User: The target is a MarR family transcriptional regulator from Pseudonocardiaceae.

Target sequence: MEDSPVALRVNLALRELLALAHDVQIALARRLGLGATDVQALQHLAAGTPMGTVDLAHALKIRSASATVLVDRLEAAGHVRRDPHPRDGRRVTLVVSEAARVEVRAALAPLVDAITRLTDGLAPGQAEVVARFLGDTTEILRAYAAEPPDAG

Starting minibinder: SEESDEKFVEAMSARFKSKVERAKENGATKEEKEDLRFMQFVLAAFLDPEKRKELVDMLQEVLDSDD

Folding the sequences together gives this model.
Amino acid sequence: MEDSPVALRVNLALRELLALAHDVQIALARRLGLGATDVQALQHLAAGTPMGTVDLAHALKIRSASATVLVDRLEAAGHVRRDPHPRDGRRVTLVVSEAARVEVRAALAPLVDAITRLTDGLAPGQAEVVARFLGDTTEILRAYAAEPPDAG
Amino acid sequence: SEESDEKFVEAMSARFKSKVERAKENGATKEEKEDLRFMQFVLAAFLDPEKRKELVDMLQEVLDSDD
């Protein structure tokens, strides 16, 4: 079975997309005026697991003192607030504010708009094929990334 | 636009739900949990609080099962 010219173009396009993934995440953080660790913190806090500062330090794999500085900074900027723990009212959890969510939406909207317009230009059958192919490619990449390197 | 946002949310919510269901059946790796957290974080920026809570509850079932 020979490789088609289309398959080569697809492989090159995928390589280029992968090369940009990190840059897009940095650009999102920059548009929010945040560092990468700040955005990771917001992702953990948004996930719904009740988290205080110590829990967040463990999730981010940073020291507790560093997590405290990070939380204080996010709270002072209005991105995070303290709420009572849902199962133990004596404890507090950290939650992402509505203001932070508005900023995230504004930062992502241009990308969402551009991709939606591109997708809307496809016939429904074509869009379904694209979605399936991207999903399958994602599975392949995830499996590759999760496999430990050879010993030695 | 508002219309683009609605289409995005509908599609990504369906994808998120599908990935959660797969994770419940098969378990989730650390990387898969991080992907789900990112998807939920992005979706939450476009959703009202009640719909946000639905996604949070779904994700928490996956996170609680392996941690």

Expert: All the structures and binding effects that follow, however believable, are computed rather than measured.

User: What is the verdict on E6R/V56S in the binder?

Expert: Strongly beneficial, by prediction, and this becomes the working design. Position 6, in the first helix, has no lasting target contact with either side chain. In the third helix, V56 rests against target A47 and G48, whereas the smaller serine only grazes A46, A47 and G48. Binder K7 also stops leaning on target T116. These contacts don't explain the gain, and neither mutation can be credited alone.

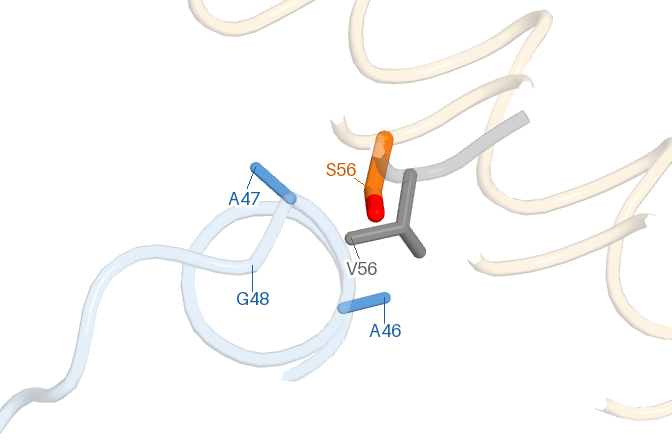
V56S beside target A46, A47 and G48, with the old side chain gray, the new one orange and target residues blue. In every panel, a dashed line is a polar contact in that particular model; some don't hold up in repeat predictions, and the text doesn't count them.

User: Can I order E34A/Q40N on top of that without worrying about losing binding?

Expert: Yes, binding is predicted to improve, so both mutations join the working design. Both sit in the second helix. Position 34 only brushes target Q43 before and after, and N40 keeps the hydrogen bond Q40 makes to the backbone of target A46, using a shorter amide side chain. Binder K30 is no longer close to target K61, which may ease repulsion between their positive charges.

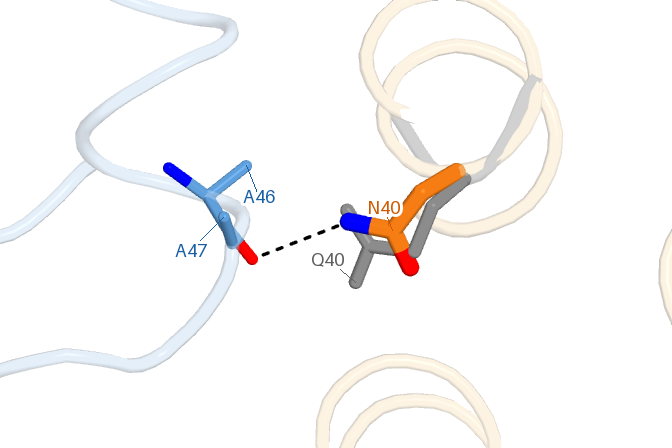
Q40N with target A46 and A47.

User: If the K33I/R37Y variant were made, would it lose its grip on the target?

Expert: Yes, its predicted grip loosens sharply, and the working design stays. In the second helix, K33 has no stable target contact, while R37 lies against target H44. The variant cannot be placed reliably on the target, so its new contacts are unknown.

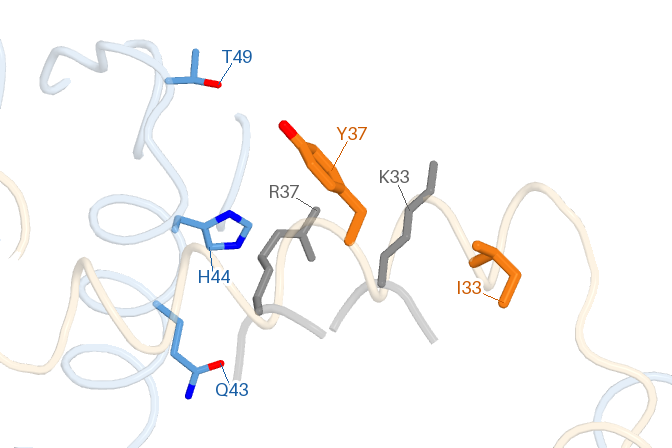
K33I/R37Y laid onto the earlier design's pose, near target Q43, H44 and T49.

User: And the verdict on R37Y/D67Q?

Expert: Highly detrimental in the prediction, so it is dropped. D67 is the binder's last residue and makes no regular contact with the target. Again no trustworthy complex emerges, which casts suspicion on the shared R37Y. A rigid aromatic ring may suit the spot beside target H44 less well than a flexible, charged arginine.

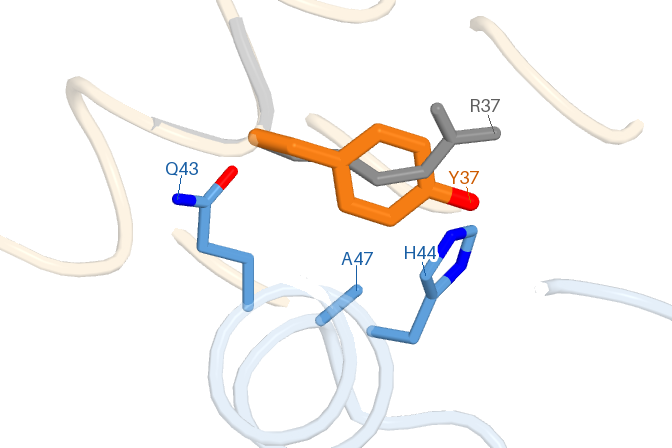
R37Y laid onto the earlier design's pose, with target Q43, H44 and A47.

User: Is S1K/V42F safe to order, as far as binding goes?

Expert: No, predicted binding falls steeply, and the working design is unchanged. Binder S1 has a backbone hydrogen bond with target D113, and V42, in the second helix, sits against target L108. Phenylalanine might be too bulky for that hydrophobic contact, but the variant's placement is too uncertain to check, and S1K could contribute.

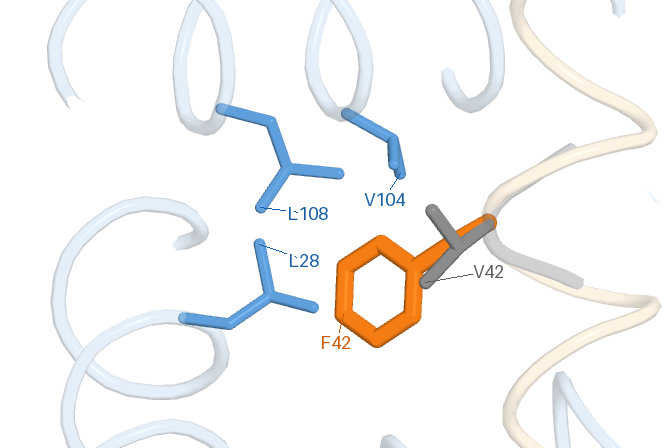
V42F laid onto the earlier design's pose, among target L28, V104 and L108.

User: Would F46I/Q60M loosen the binder's hold?

Expert: Yes, the modelled hold is far weaker, with no dependable binding position, so the pair is discarded. Binder F46, in the second helix, covers target R105 and L108. Q60, in the third, rests on target T49 and hydrogen bonds to it and to the A47 backbone. Isoleucine lacks the broad ring and methionine lacks the amide, so either loss could matter.

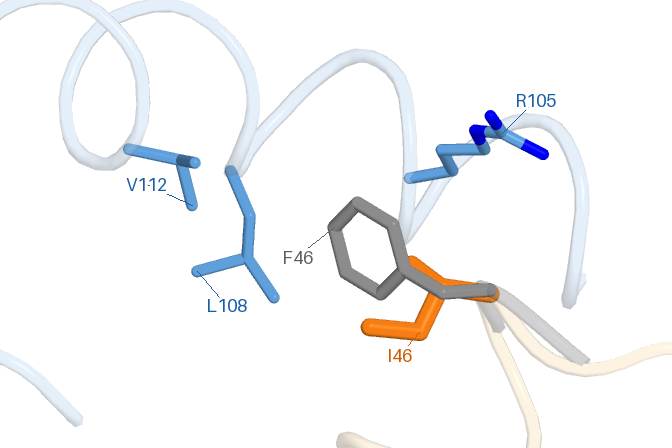
F46I laid onto the earlier design's pose, facing target R105, L108 and V112.

User: How do you judge R37Y/R52S?

Expert: Very detrimental, as computed, and not kept. Besides replacing the arginine next to target H44, it removes binder R52 from the third helix. That residue forms a salt bridge with target E98 and lies along R101, despite their like charges. Serine has neither the reach nor the charge for this, though the variant gives no credible complex to inspect.

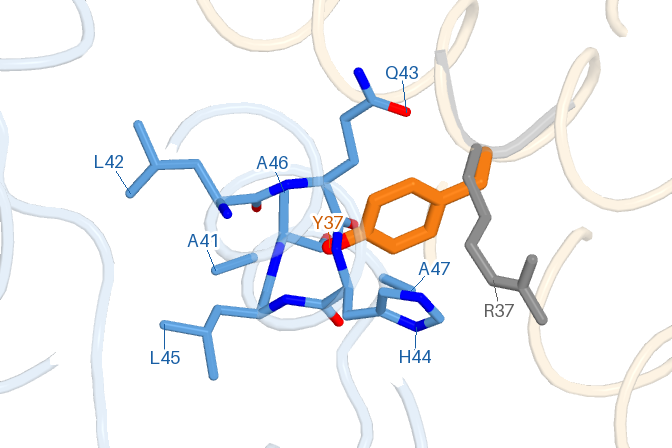
R37Y laid onto the earlier design's pose, alongside target residues A41 through A47.

User: Could I order F38N/F46Y and keep the binding?

Expert: Yes, predicted binding holds about steady, though the working design stays as it is. In the second helix, F38 nestles against target Q25 and Q43, while N38 only skims Q43. Y46 keeps the contact with target R105 but loses L108. The binder's S4 hydrogen bond to target D113 and D5 salt bridge to R105 disappear, and binder K19 nears the like-charged target R142. New hydrogen bonds, from the binder's A45 backbone to target R105 and its Q60 to the target's G48 backbone, may compensate.

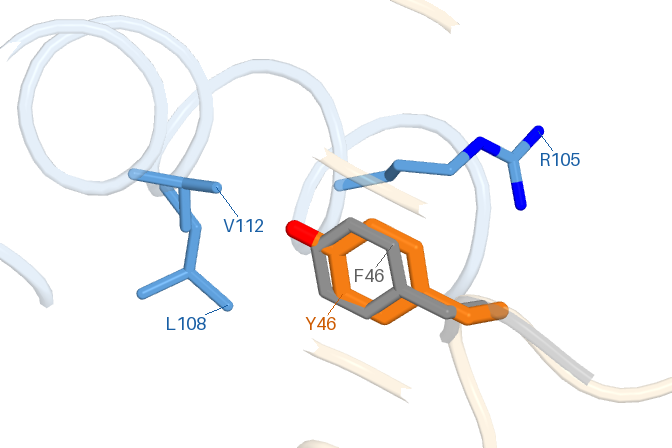
F46Y with target R105, L108 and V112.

User: If R37Y/K51E were made, would its grip slip?

Expert: Yes, by a wide margin in the prediction, so it is set aside. Binder K51, in the third helix, has no persistent target contact, and the variant finds no convincing position. R37Y now accompanies large losses with several different partners, which suggests that giving up the arginine beside target H44 is the common cause.

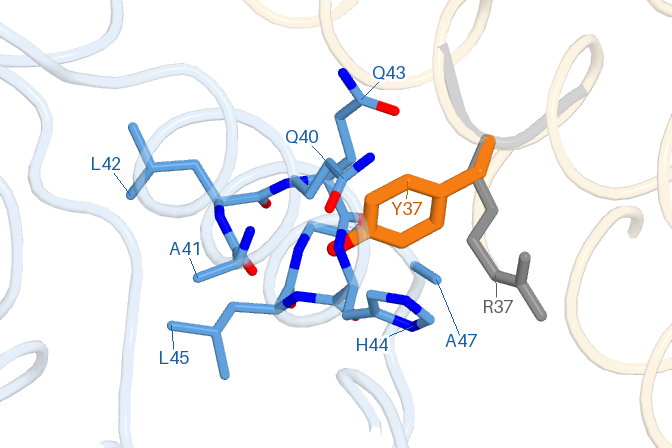
R37Y laid onto the earlier design's pose, next to target residues Q40 through A47.

User: What is the call on F38Y/R52H?

Expert: Detrimental, the prediction says, and it is not adopted. Binder Y38 still meets target Q43 but loses Q25. H52 gives up the salt bridge to target E98 and hardly reaches A46 and R101, as might be expected of a shorter, mostly neutral side chain. A salt bridge from binder E32 to target R142 and a hydrogen bond from the binder's A44 backbone to R101 appear, but apparently don't cover the losses.

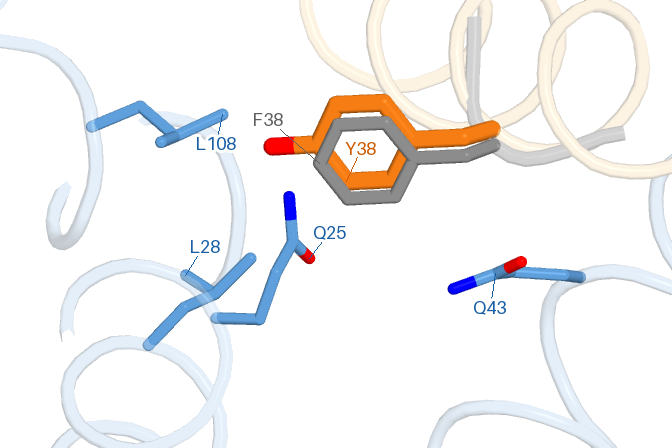
F38Y amid target Q25, L28, Q43 and L108.

User: Can I order R15L/D64R without putting binding at risk?

Expert: Yes, binding is expected to improve, and this is the new working design. R15, in the first helix, only glances off target T138, and L15 has no lasting contact. Neither residue at position 64, in the third helix, engages the target. Binder Q60 loses its hydrogen bond to target T49 and settles against G48, while binder K30 is again near target K61. The contacts offer no clear reason for the gain.

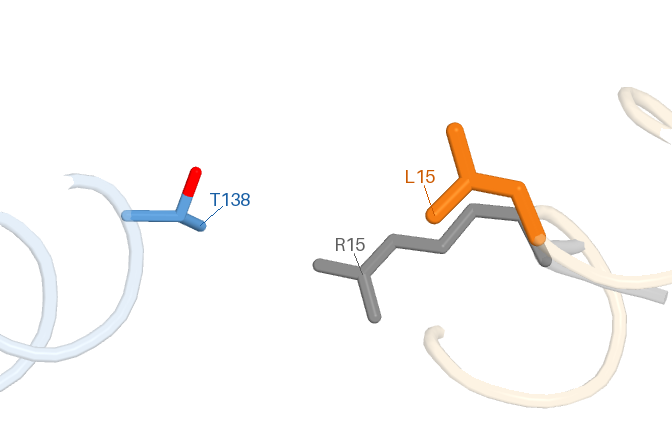
R15L near target T138.

User: Would an N40M/F41T variant hold the target less firmly?

Expert: Yes, its computed grip loosens, so the working design stands. Binder M40 loses the hydrogen bond to the target's A46 backbone and just brushes A46 and A47. F41, in the second helix, fits against target L42, Q43 and V104, whereas the small threonine meets only A46. Binder R37 gains contact with target Q43, but losing both a polar anchor and a large hydrophobic surface probably outweighs that.

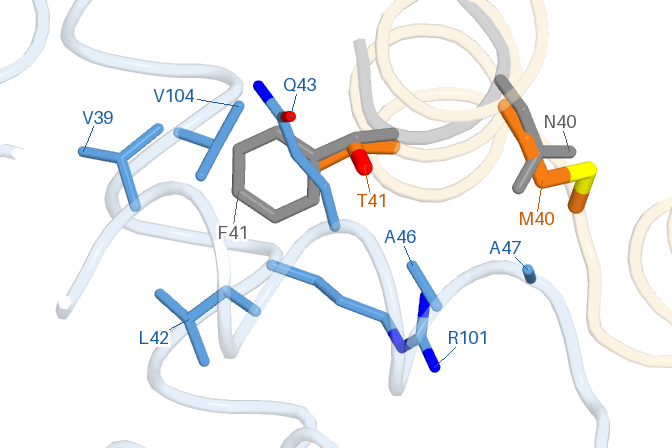
N40M/F41T with target V39, L42, Q43, A46, A47, R101 and V104.

User: Your verdict on S4K/R52Y?

Expert: Severely detrimental, by prediction, and not carried forward. In the first helix, K4 still touches target D113 and T116, but loses serine's hydrogen bond to D113 and brings a positive charge near target R117. Binder Y52 trades the E98 salt bridge and R101 contact for a hydrogen bond to the target's A46 backbone, and binder S56 gains one to the A47 backbone. Poorer charge matching at both mutated sites is a plausible cause.

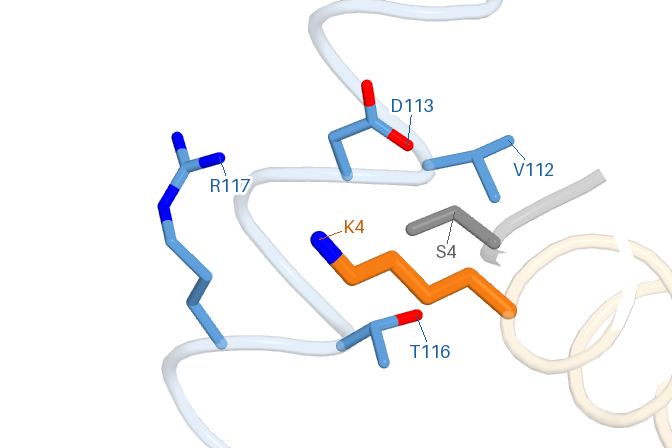
S4K beside target V112, D113, T116 and R117.

User: Can A45H/F46E be ordered with no fear for binding?

Expert: No, binding likely drops a long way, as the prediction gives no reliable complex, and the working design remains. Binder A45 tucks against target V104 and R105, where histidine may not fit. Glutamate at 46 could in principle pair with target R105, but it replaces the ring covering L108 with a charge, a poor match for leucine.

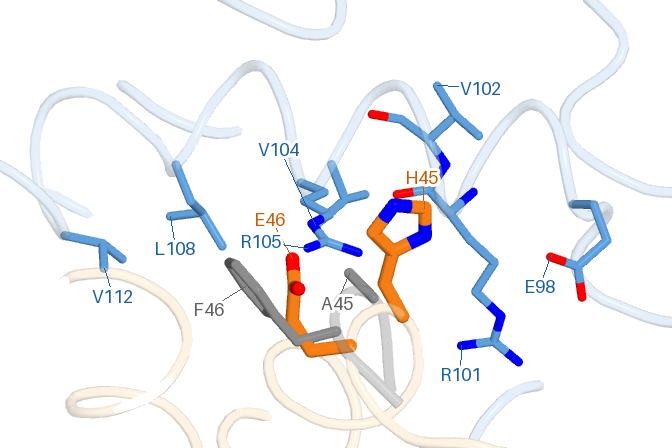
A45H/F46E laid onto the earlier design's pose, with target E98, R101, V102, V104, R105, L108 and V112.

User: If D5S/E32K were made, would it lose grip?

Expert: Yes, the predicted grip weakens, so it is left behind. Binder D5, in the first helix, forms a salt bridge with target R105, although it also sits near the negative D113. Serine only grazes target V112. In the second helix, E32 has a faint contact with target R142 that lysine lacks. Binder A45 gains contact with target R101 and a backbone hydrogen bond to R105, but removing acids near target arginines seems to cost more.

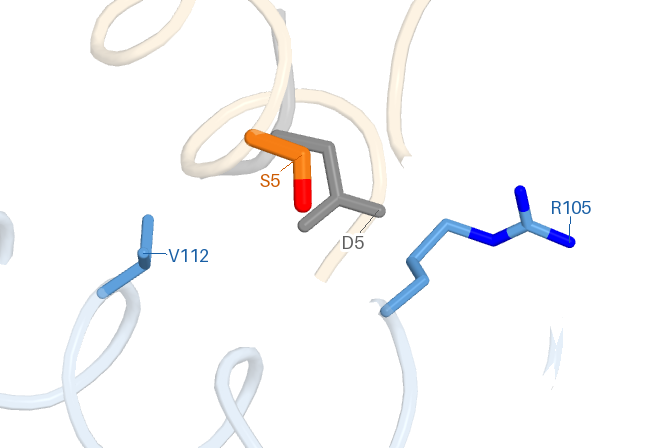
D5S with target R105 and V112.

User: Where does D5Y/R52Y land?

Expert: It is predicted to be very detrimental, and is not kept. Binder Y5 spreads over target R105, A109, V112 and D113, and Y52 rests on target A46 and hydrogen bonds to its backbone. The backbones of binder A44 and L47 also bond to target R101. Yet the salt bridges to target R105 and E98 are gone, as is binder S4's hydrogen bond to D113. Extra aromatic contact seems a poor substitute for charge pairing here.

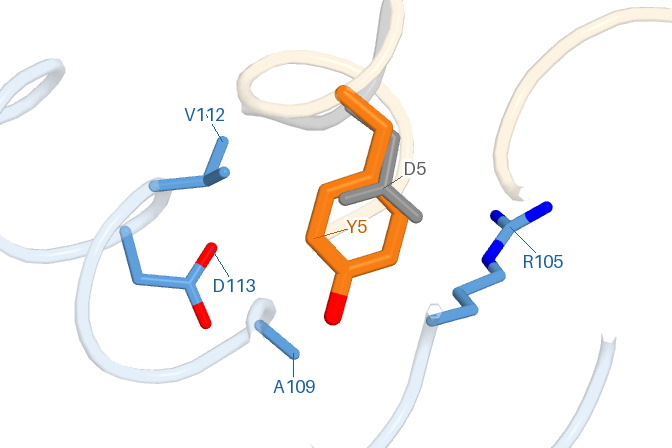
D5Y against target R105, A109, V112 and D113.

User: With R15L/D64R now in place, can I order R37Y/R52S without losing binding?

Expert: No, modelled binding drops, though less drastically this time, and the working design stays. There is now a complex to examine. Binder Y37 lies against target Q43, H44 and A47, while S52 loses the E98 salt bridge and scarcely reaches R101. Binder A44 and A45 gain backbone hydrogen bonds to target R101 and R105, A45 shifts its packing from R105 to R101, and Q60 leaves target G48. So tyrosine can fit at 37, and the lost salt bridge may account for part of this drop.

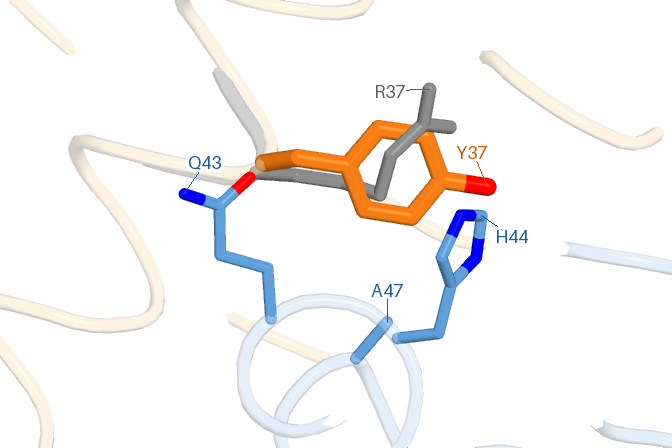
R37Y with target Q43, H44 and A47.

User: Would R22Q/R52H slacken the grip?

Expert: Yes, the computed grip is looser, so it is not taken up. Binder R22, in the first helix, forms a salt bridge with target E139 and lies against the like-charged R142, whereas glutamine only skims R142. H52 loses target E98 and R101 and merely brushes A46. Each mutation removes an arginine paired with a glutamate, which likely explains the decline.

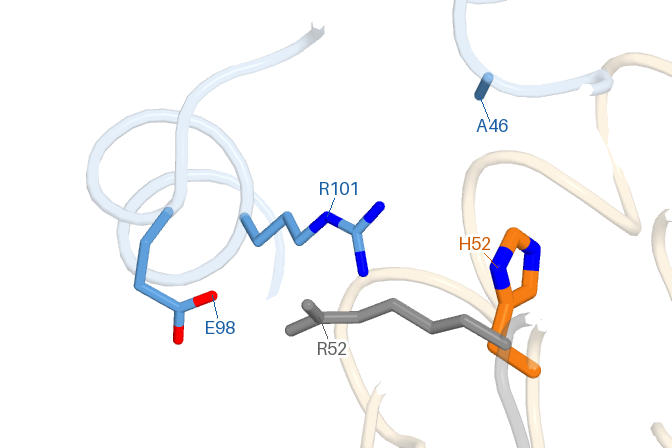
R52H with target A46, E98 and R101.

User: What is the verdict on R22E/A34P?

Expert: Strongly detrimental, as predicted, with no believable placement on the target, so the working design is retained. Binder E22 would face target E139 with a like charge, even if R142 could attract it. A34 hardly touches target Q43, but proline could disrupt the binder's second helix. Either mutation might be responsible.

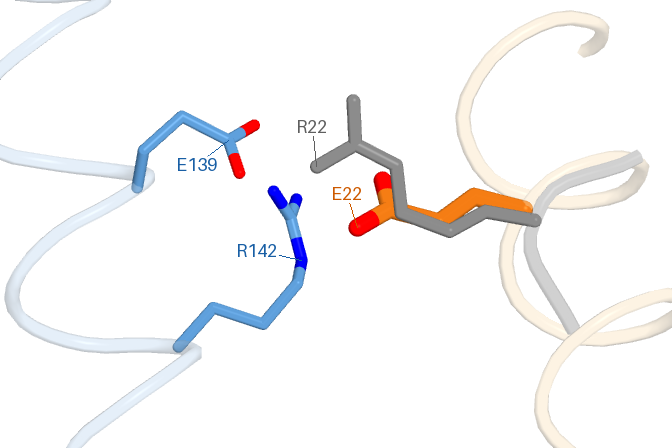
R22E laid onto the earlier design's pose, near target E139 and R142.

User: Which design is best overall, and what does this target want from a binder?

Expert: The best carries E6R/R15L/E34A/Q40N/V56S/D64R. It is predicted to bind far better than the start, with a confidently modelled interface.

Final sequence: SEESDRKFVEAMSALFKSKVERAKENGATKEEKADLRFMNFVLAAFLDPEKRKELSDMLQEVLRSDD

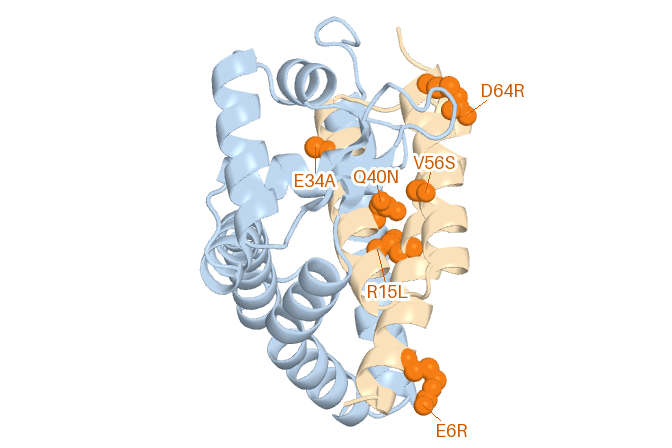
The whole final complex, with the target pale blue, the binder pale orange and side chains that differ from the start as orange spheres.

The predictions favor a hydrophobic face on the binder's second helix: a large ring at 41 against target L42, Q43 and V104, compact V42 and A45 against L108, V104 and R105, and an aromatic residue at 46 over R105. Position 38 looks more forgiving, since asparagine is tolerated there alongside Y46.

Around that face, they favor matched charges, with binder R52 paired to target E98, R22 to E139 and D5 to R105. Binder K7 also pairs with target D120, though it is never varied. Arginine is preferred at 37 beside target H44, serine at 4 for D113, and amides at 40 and 60 for the target's A46 and A47 backbone.

They disfavor trading those salt bridges for neutral contacts, adding bulk at 42 or 45, shrinking F41, and introducing tyrosine at 37 or proline at 34. Because the mutations all come in pairs, each preference is an inference. The predicted gains themselves come from changes at or beyond the edge of the interface that leave these anchors in place.